# Fitting a nanobody to a sugar epimerase

How can a protein cover nonpolar side chains without stranding the polar groups beside them? That is the problem at this site on bacterial dTDP-4-dehydrorhamnose 3,5-epimerase, where methionine, leucine and proline share a surface with glutamate and exposed backbone. All structures and binding effects here are computed, not measured.

Target: MMKIVATAIPGCYQIITDIRRDDRGSFVKVFHEDIFREHGLATDFREEYYSTSQRNVIRGLHFQTPPHDHAKLVYCTHGAVMDVALDLRKGSPMYGQHITLELSAENGHMLYLPAGLAHGFCSLSDQSLMVYKVTTTYAPNNDGGVLWNSAGIAWPVQDPVMSPRDGTFPALAAFDSPFVYAANAGAGA

Starting nanobody: EVQLVESGGGLVQPGGSLRLSCAASGFTLSNYWMSWVRQAPGKGLEWIGRIFGSGFTDYNPSLQSLVTISRDNSKNTLYLQMNSLRAEDTATYYCARISVSGGGGFAYWGQGTTVTVSS

Here is the predicted structure of the unmutated complex.
Amino acid sequence: MMKIVATAIPGCYQIITDIRRDDRGSFVKVFHEDIFREHGLATDFREEYYSTSQRNVIRGLHFQTPPHDHAKLVYCTHGAVMDVALDLRKGSPMYGQHITLELSAENGHMLYLPAGLAHGFCSLSDQSLMVYKVTTTYAPNNDGGVLWNSAGIAWPVQDPVMSPRDGTFPALAAFDSPFVYAANAGAGA
Amino acid sequence: EVQLVESGGGLVQPGGSLRLSCAASGFTLSNYWMSWVRQAPGKGLEWIGRIFGSGFTDYNPSLQSLVTISRDNSKNTLYLQMNSLRAEDTATYYCARISVSGGGGFAYWGQGTTVTVSS
Repeated sequence: MMKIVATAIPGCYQIITDIRRDDRGSFVKVFHEDIFREHGLATDFREEYYSTSQRNVIRGLHFQTPPHDHAKLVYCTHGAVMDVALDLRKGSPMYGQHITLELSAENGHMLYLPAGLAHGFCSLSDQSLMVYKVTTTYAPNNDGGVLWNSAGIAWPVQDPVMSPRDGTFPALAAFDSPFVYAANAGAGA
Repeated sequence: EVQLVESGGGLVQPGGSLRLSCAASGFTLSNYWMSWVRQAPGKGLEWIGRIFGSGFTDYNPSLQSLVTISRDNSKNTLYLQMNSLRAEDTATYYCARISVSGGGGFAYWGQGTTVTVSS
């Protein structure tokens, strides 16, 4: 049975899948519209992609800015990663703080990130496959990030393999966030 | 009830080896990230390394050639193998469970086991 578990970051959830195994392999349900809706999670995923990464690759810390910000669902179907979410929502009790967890084919865990979080990971295995679902499509003018080693994240590598672009993002201390936390976004507020 | 009990400490000669154990109860050890830390007399805590749920390990660079973290899931027990011990490795050694969904801190600590390296 799929379980939705709150993390320390408001609106960010660990999702524990029900992995069914037999002599043929495994079956994992990753998205169920009714379950997501019942827990107040986004269901309108508009784009899906995957990446493969070698050991010690870091990708992140990525986001898209308004009006093309999005919720993101991430999981690992081969190998294992150290996954990271960084809260960039001004006014959040967790602003500038992060969580880490392991996502792997073996554990079947997923991470759900509301809009306003940056996402990244480090590949722990020789190969890892990460799948991403997002609620807005790619918007290159809104694609951005925060520098990977500027948020106090205890990465398992000193000299990661990274894209040049991921090495050019502003440090967290210099980042002027466009995201706003709304615990209760009611009209009168 | 979550408990962590370290054992295997004692007196060892310089150049010797020692394996410490951390018996876990009240949770499945492989579902959590686990860490070893140590505190030499009169010093602060020093992080030794961690083991991920998948079994991958990550070490303090200054110690990585001297230590190996492993576990036995059938015994729900974490291990720290230490080799080529020196007087500066004299410390109380702790195992700790790291929060799976948090941004830091240890949720549970053991009481520690003391290692003394002396001739």

Numbering is sequential along each chain, with no antibody scheme. Each step mutates the current lead, initially the starting nanobody.

## The CDR2 patch

Is R50->F predicted to give a stronger binder, a weaker one, or no change? A far weaker one. The binder's R50, in CDR2, hydrogen-bonds to the backbone of target A154. Phenylalanine's side chain cannot donate that bond, which may be why the variant has no reliable placement on the target.

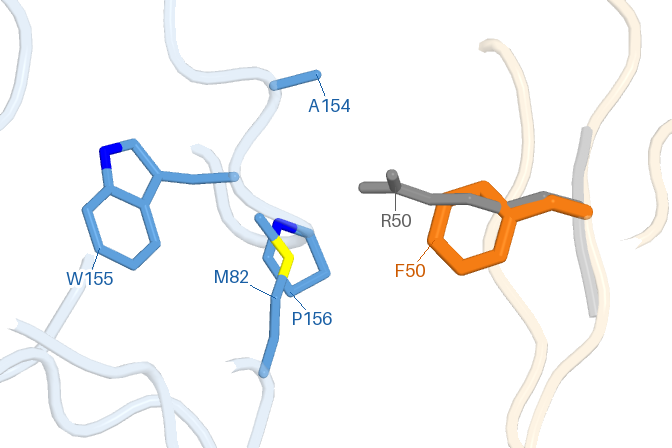
R50->F laid onto the earlier pose, with the old side chain gray, the new one orange, and target M82, A154, W155 and P156 blue. These views use one predicted model apiece and draw its polar contacts as dashes; some don't hold up in repeat predictions, and the text doesn't count them.

Weaker or stronger in the prediction: the binder with R50->A? Far weaker, again without a trustworthy pose. Since a small side chain fares as badly as a ring, losing arginine's reach and polar tip is a likelier cause than crowding.

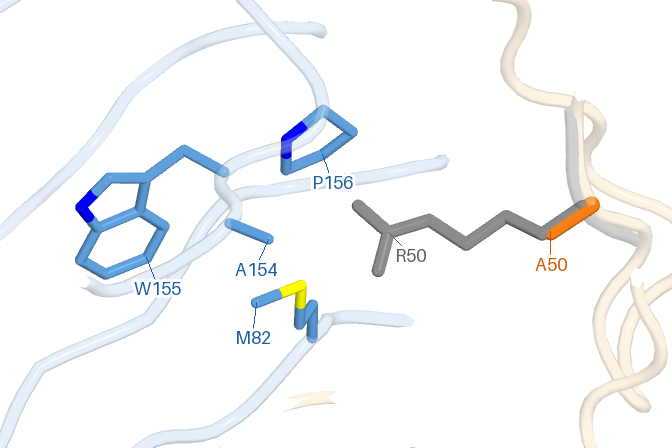
R50->A laid onto the earlier pose near target M82, A154, W155 and P156.

Does F52->W/S54->K improve predicted binding? No, it weakens it greatly. In CDR2, F52 rests against target M82, L124 and P156, while S54 hydrogen-bonds to target E102. Lysine might seem a good partner for glutamate, but no convincing complex emerges. Either larger residue could be too bulky.

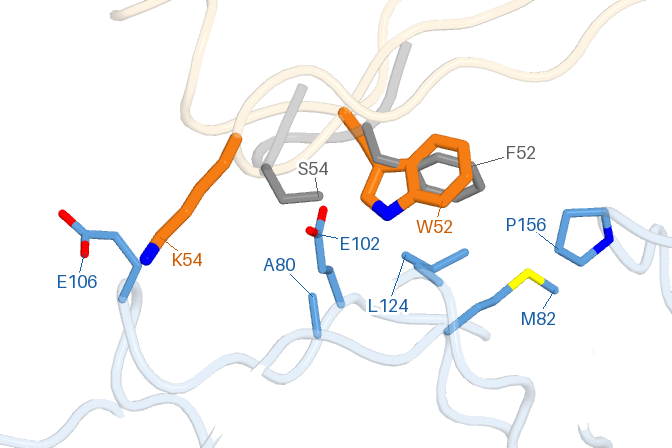
F52->W/S54->K laid onto the earlier pose near target M82, E102, L124 and P156.

Where does F52->N fall in predicted binding: stronger, weaker or unchanged? Much weaker, with no dependable pose. A small polar amide is probably a poor substitute for a ring covering three nonpolar target residues.

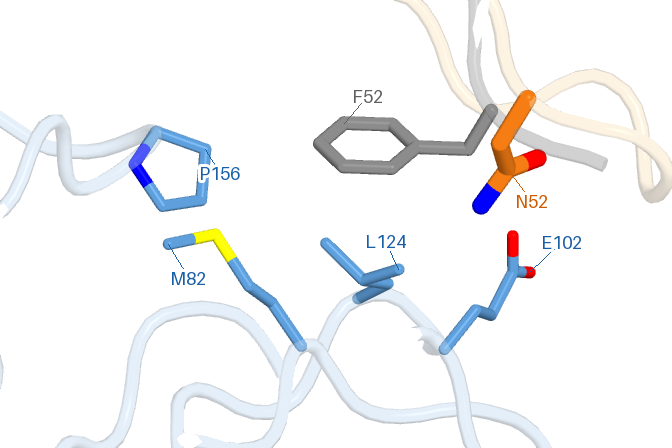
F52->N laid onto the earlier pose near target M82, E102, L124 and P156.

Is the binder with F56->Y expected to be weaker or stronger? Far stronger, and it becomes the current lead. In CDR2, F56 lies against target L124 and S125. Tyrosine keeps L124, trades S125 for R55 and P156, and hydrogen-bonds to target N56. A ring tipped with a hydroxyl appears to suit this mix of polar and nonpolar neighbours.

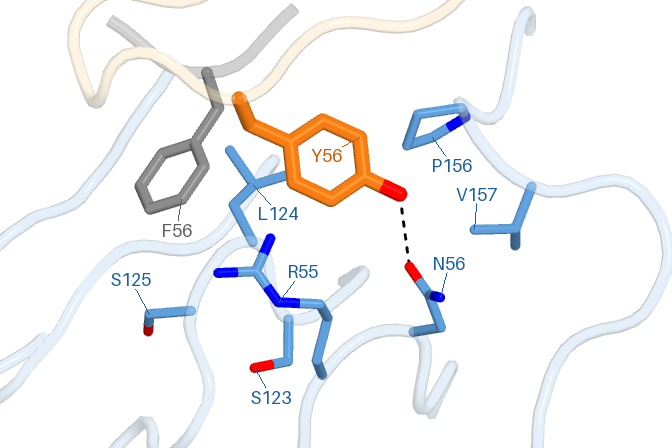
F56->Y with target R55, N56, L124, S125 and P156.

## CDR3 alongside CDR2

Does V100->T/S101->L make a better predicted binder? Yes, and both CDR3 mutations are carried forward. Binder position 100 has no lasting target contact before or after. At 101, serine only grazes target I99, whereas leucine fits against target T7, Q14 and L101. That added packing is the likely explanation, though neither mutation is tested alone.

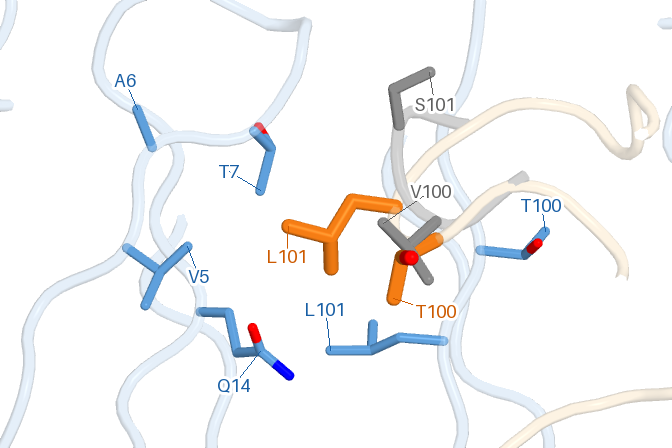
V100->T/S101->L with target T7, Q14, T100 and L101.

Stronger, weaker or unchanged: what is predicted for F52->Y/L101->S? Far weaker. The binder's Y52 keeps the partners of F52, but S101 gives up leucine's packing and merely brushes target T100. The binder's W33 also loses contact with target M82. Lost packing plausibly matters, although the new hydroxyl at 52 may carry its own cost.

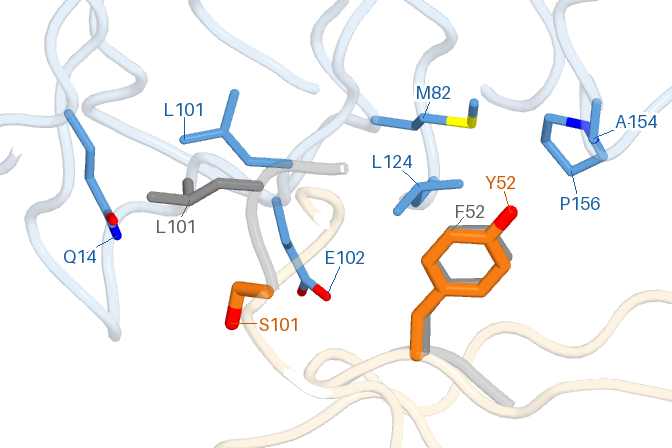
F52->Y/L101->S with target Q14, M82, L101, L124 and P156.

Is modelled binding weaker or stronger with L101->I/G103->T? Neither: it is about the same, and the current lead stays. Isoleucine retains only target T7. In CDR3, G103 skims target H98, and threonine skims Q97 as well. Another aliphatic residue seems tolerable at binder position 101, at least in this pairing.

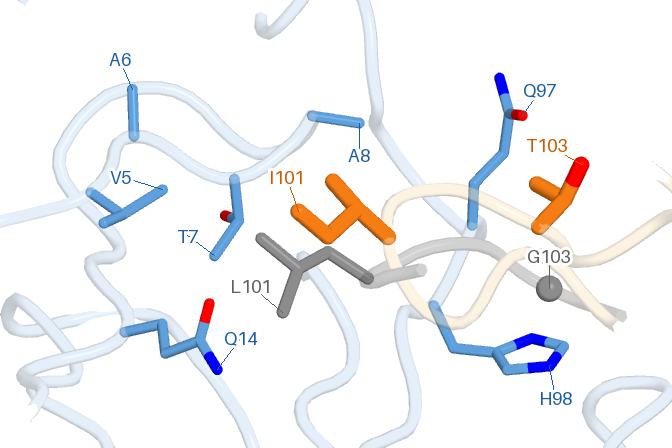
L101->I/G103->T with target T7, Q14, Q97 and H98.

Does R50->W/L101->T make a better binder in the model? No, a far worse one, which cannot be placed with confidence. The arginine that bonds to target A154 and the leucine that covers target T7, Q14 and L101 go together, so their costs cannot be separated.

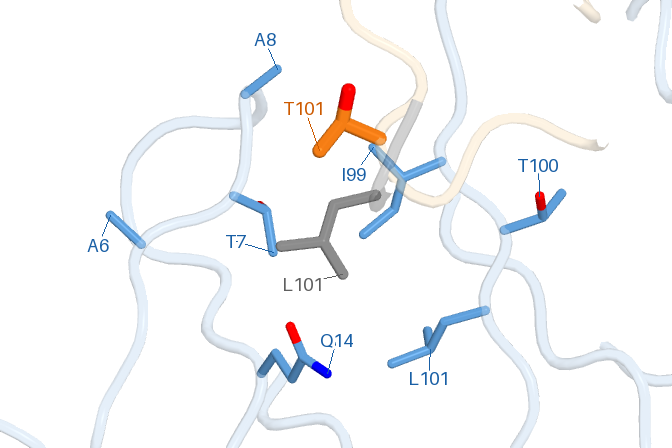
L101->T with target T7, Q14, I99 and L101.

## Polar and packing contacts in CDR2 and CDR3

Is S54->T predicted to strengthen binding, weaken it, or leave it alone? It weakens it sharply. In the current lead, S54 bonds to target E102 through its backbone, while the variant has no credible pose. Threonine keeps the hydroxyl, so its extra methyl may crowd the site or alter the CDR2 turn.

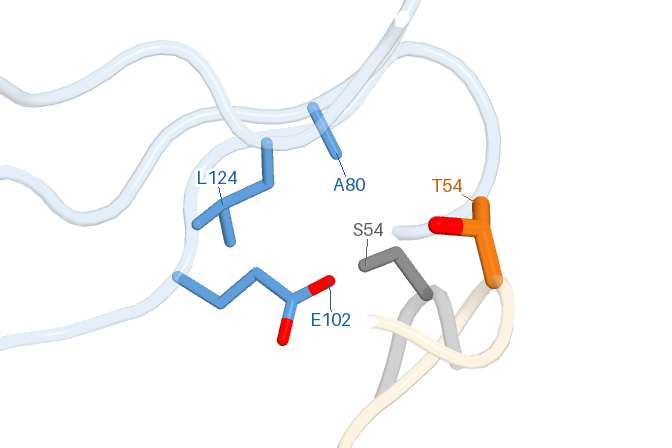
S54->T laid onto the earlier pose near target A80, E102 and L124.

Weaker or stronger, as computed: the binder with R50->L/L101->D? Far weaker, and its placement is uncertain. Leucine cannot replace arginine's bond to target A154, and aspartate brings charge where a nonpolar side chain had packed. Either could hurt.

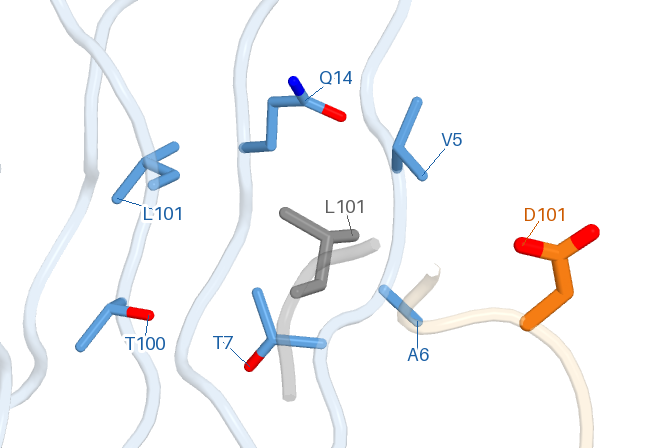
L101->D laid onto the earlier pose near target T7, Q14 and L101.

Does F52->Y/D58->E raise predicted affinity? No, it lowers it greatly, leaving no reliable complex. The binder's F52 and D58, both in CDR2, share target P156 as a partner. An added hydroxyl or a longer acid could upset that fit. Both variants with Y52 fare badly, but each carries another mutation.

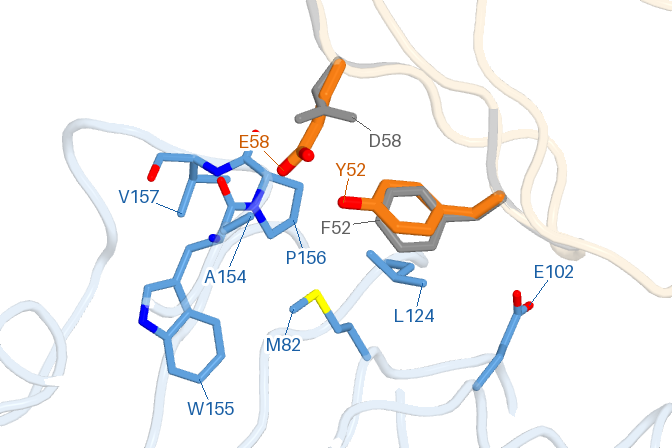
F52->Y/D58->E laid onto the earlier pose near target M82, L124 and P156.

Which prediction fits Y56->I/L101->N: stronger, weaker or no change? Much weaker, with no well-defined pose. Isoleucine lacks both the ring that meets target R55, L124 and P156 and a hydroxyl for target N56. Asparagine makes the CDR3 contact polar. Both may contribute.

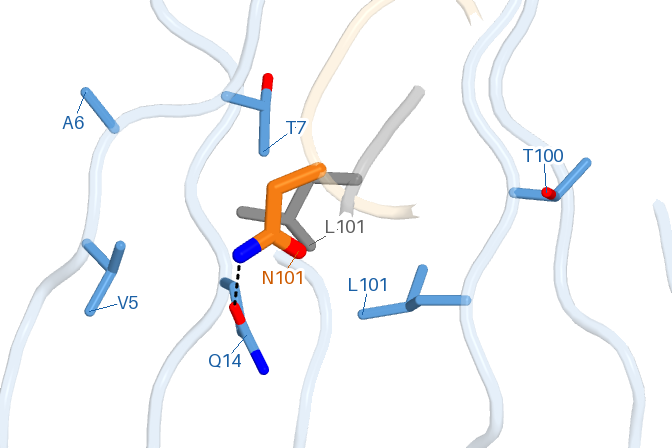
L101->N with target T7, Q14, T100 and L101.

Is predicted binding weaker or stronger after L101->W/G102->P? Weaker. Tryptophan keeps target Q14 and gains I99, but loses target T7 and L101. The binder's G102 lightly touches target H98 and I99, whereas proline presses against A8 and I99. The backbone of binder T100 also gains a hydrogen bond to target T100. These gains apparently fail to offset the lost leucine fit or a stiffer loop.

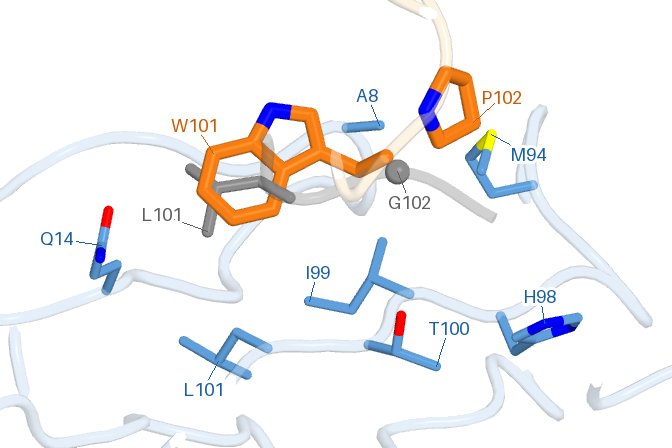
L101->W/G102->P with target A8, Q14, I99, T100 and L101.

Is Y56->Q/D58->M expected to make a better binder? No, a far worse one, lacking a convincing pose. Both original residues lean on target P156. Glutamine can form hydrogen bonds but has no aromatic face, and methionine removes a charge, so either could be responsible.

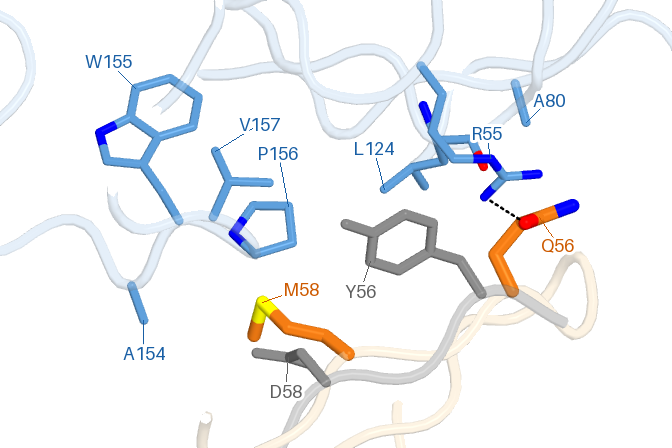
Y56->Q/D58->M with target R55, L124 and P156.

Does G53->W come out stronger, weaker or unchanged in the model? Far weaker, with no dependable placement. The binder's G53 bonds through its backbone to target E102. This close approach by CDR2 probably leaves no room for an indole, or needs glycine's flexibility.

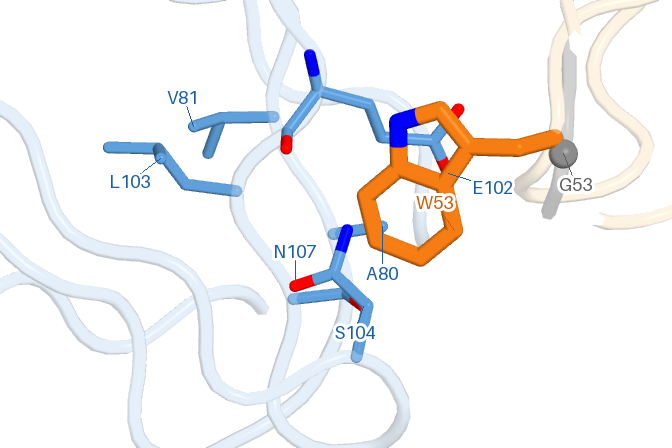
G53->W laid onto the earlier pose near target A80, E102, L103 and S104.

## CDR1 and the base of CDR3

Weaker or stronger, by prediction: the binder with W33->R/L101->T? Far weaker, and no trustworthy complex results. In CDR1, W33 spans target M82, T100, L101 and E102 and hydrogen-bonds to E102. Arginine could in principle pair with that glutamate, but probably cannot match the indole's broad packing. Losing the CDR3 leucine may add to the cost.

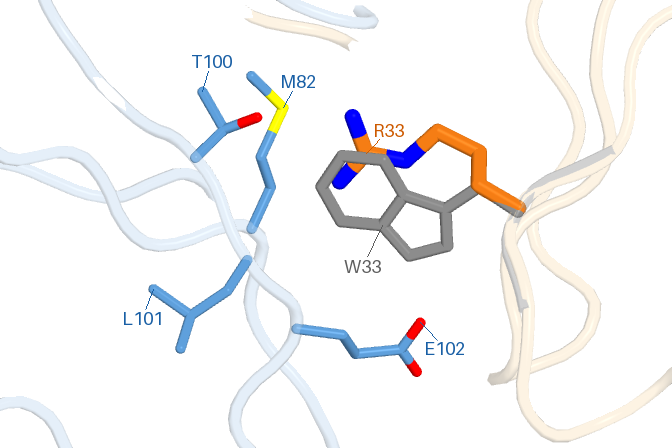
W33->R laid onto the earlier pose near target M82, T100, L101 and E102.

Does A107->D make a better predicted binder? Yes, and it becomes the current lead. Neither residue at this CDR3 position touches the target consistently, so contacts do not explain the gain.

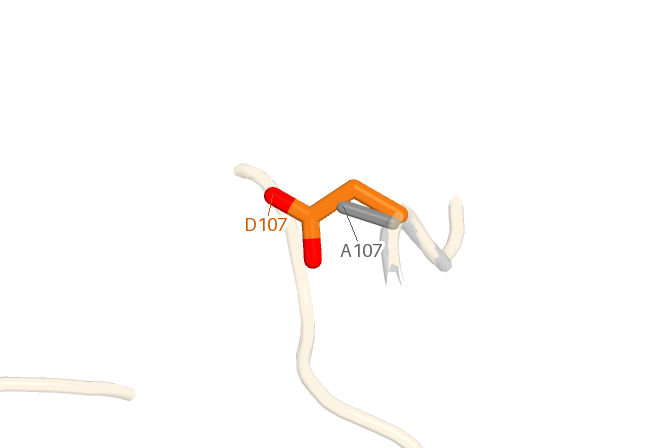
A107->D, with no target residue near enough to draw.

## The whole interface

The best design of the series carries F56->Y/V100->T/S101->L/A107->D. Its interface is modelled with confidence, and it is predicted to bind far better than the starting nanobody.

Final nanobody: EVQLVESGGGLVQPGGSLRLSCAASGFTLSNYWMSWVRQAPGKGLEWIGRIFGSGYTDYNPSLQSLVTISRDNSKNTLYLQMNSLRAEDTATYYCARISTLGGGGFDYWGQGTTVTVSS

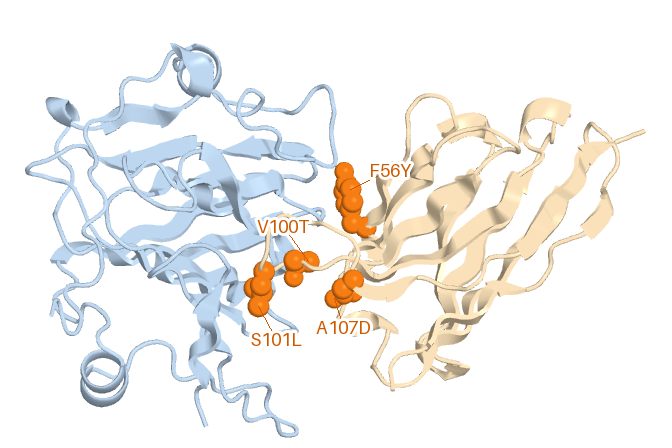
The final complex, with the target pale blue, the binder pale orange, and side chains that differ from the start as orange spheres.

What does this target want from a binder? The predictions favor aromatic packing bordered by hydrogen bonds. The binder's W33 and F52 cover the region around target M82, while Y56 offers a ring to target L124 and P156 and a hydrogen bond to target N56. Binder position 50 favors arginine, which reaches the backbone of target A154, and the small G53 and S54 present their backbone to target E102. The binder's D58 sits against target P156, though it is never varied alone.

In CDR3, the predictions lean toward a medium aliphatic side chain at 101. In the final design, leucine there meets target T7, Q14 and L101 and forms a backbone-to-backbone hydrogen bond with target A8. Aspartate is favored over alanine at 107, for reasons unknown.

The predictions argue against adding bulk at binder positions 53 and 54, replacing R50 with a nonpolar residue, or giving up the aromatic rings. Less certainly, since those mutations always come in pairs, they also disfavor a small polar or acidic residue at 101.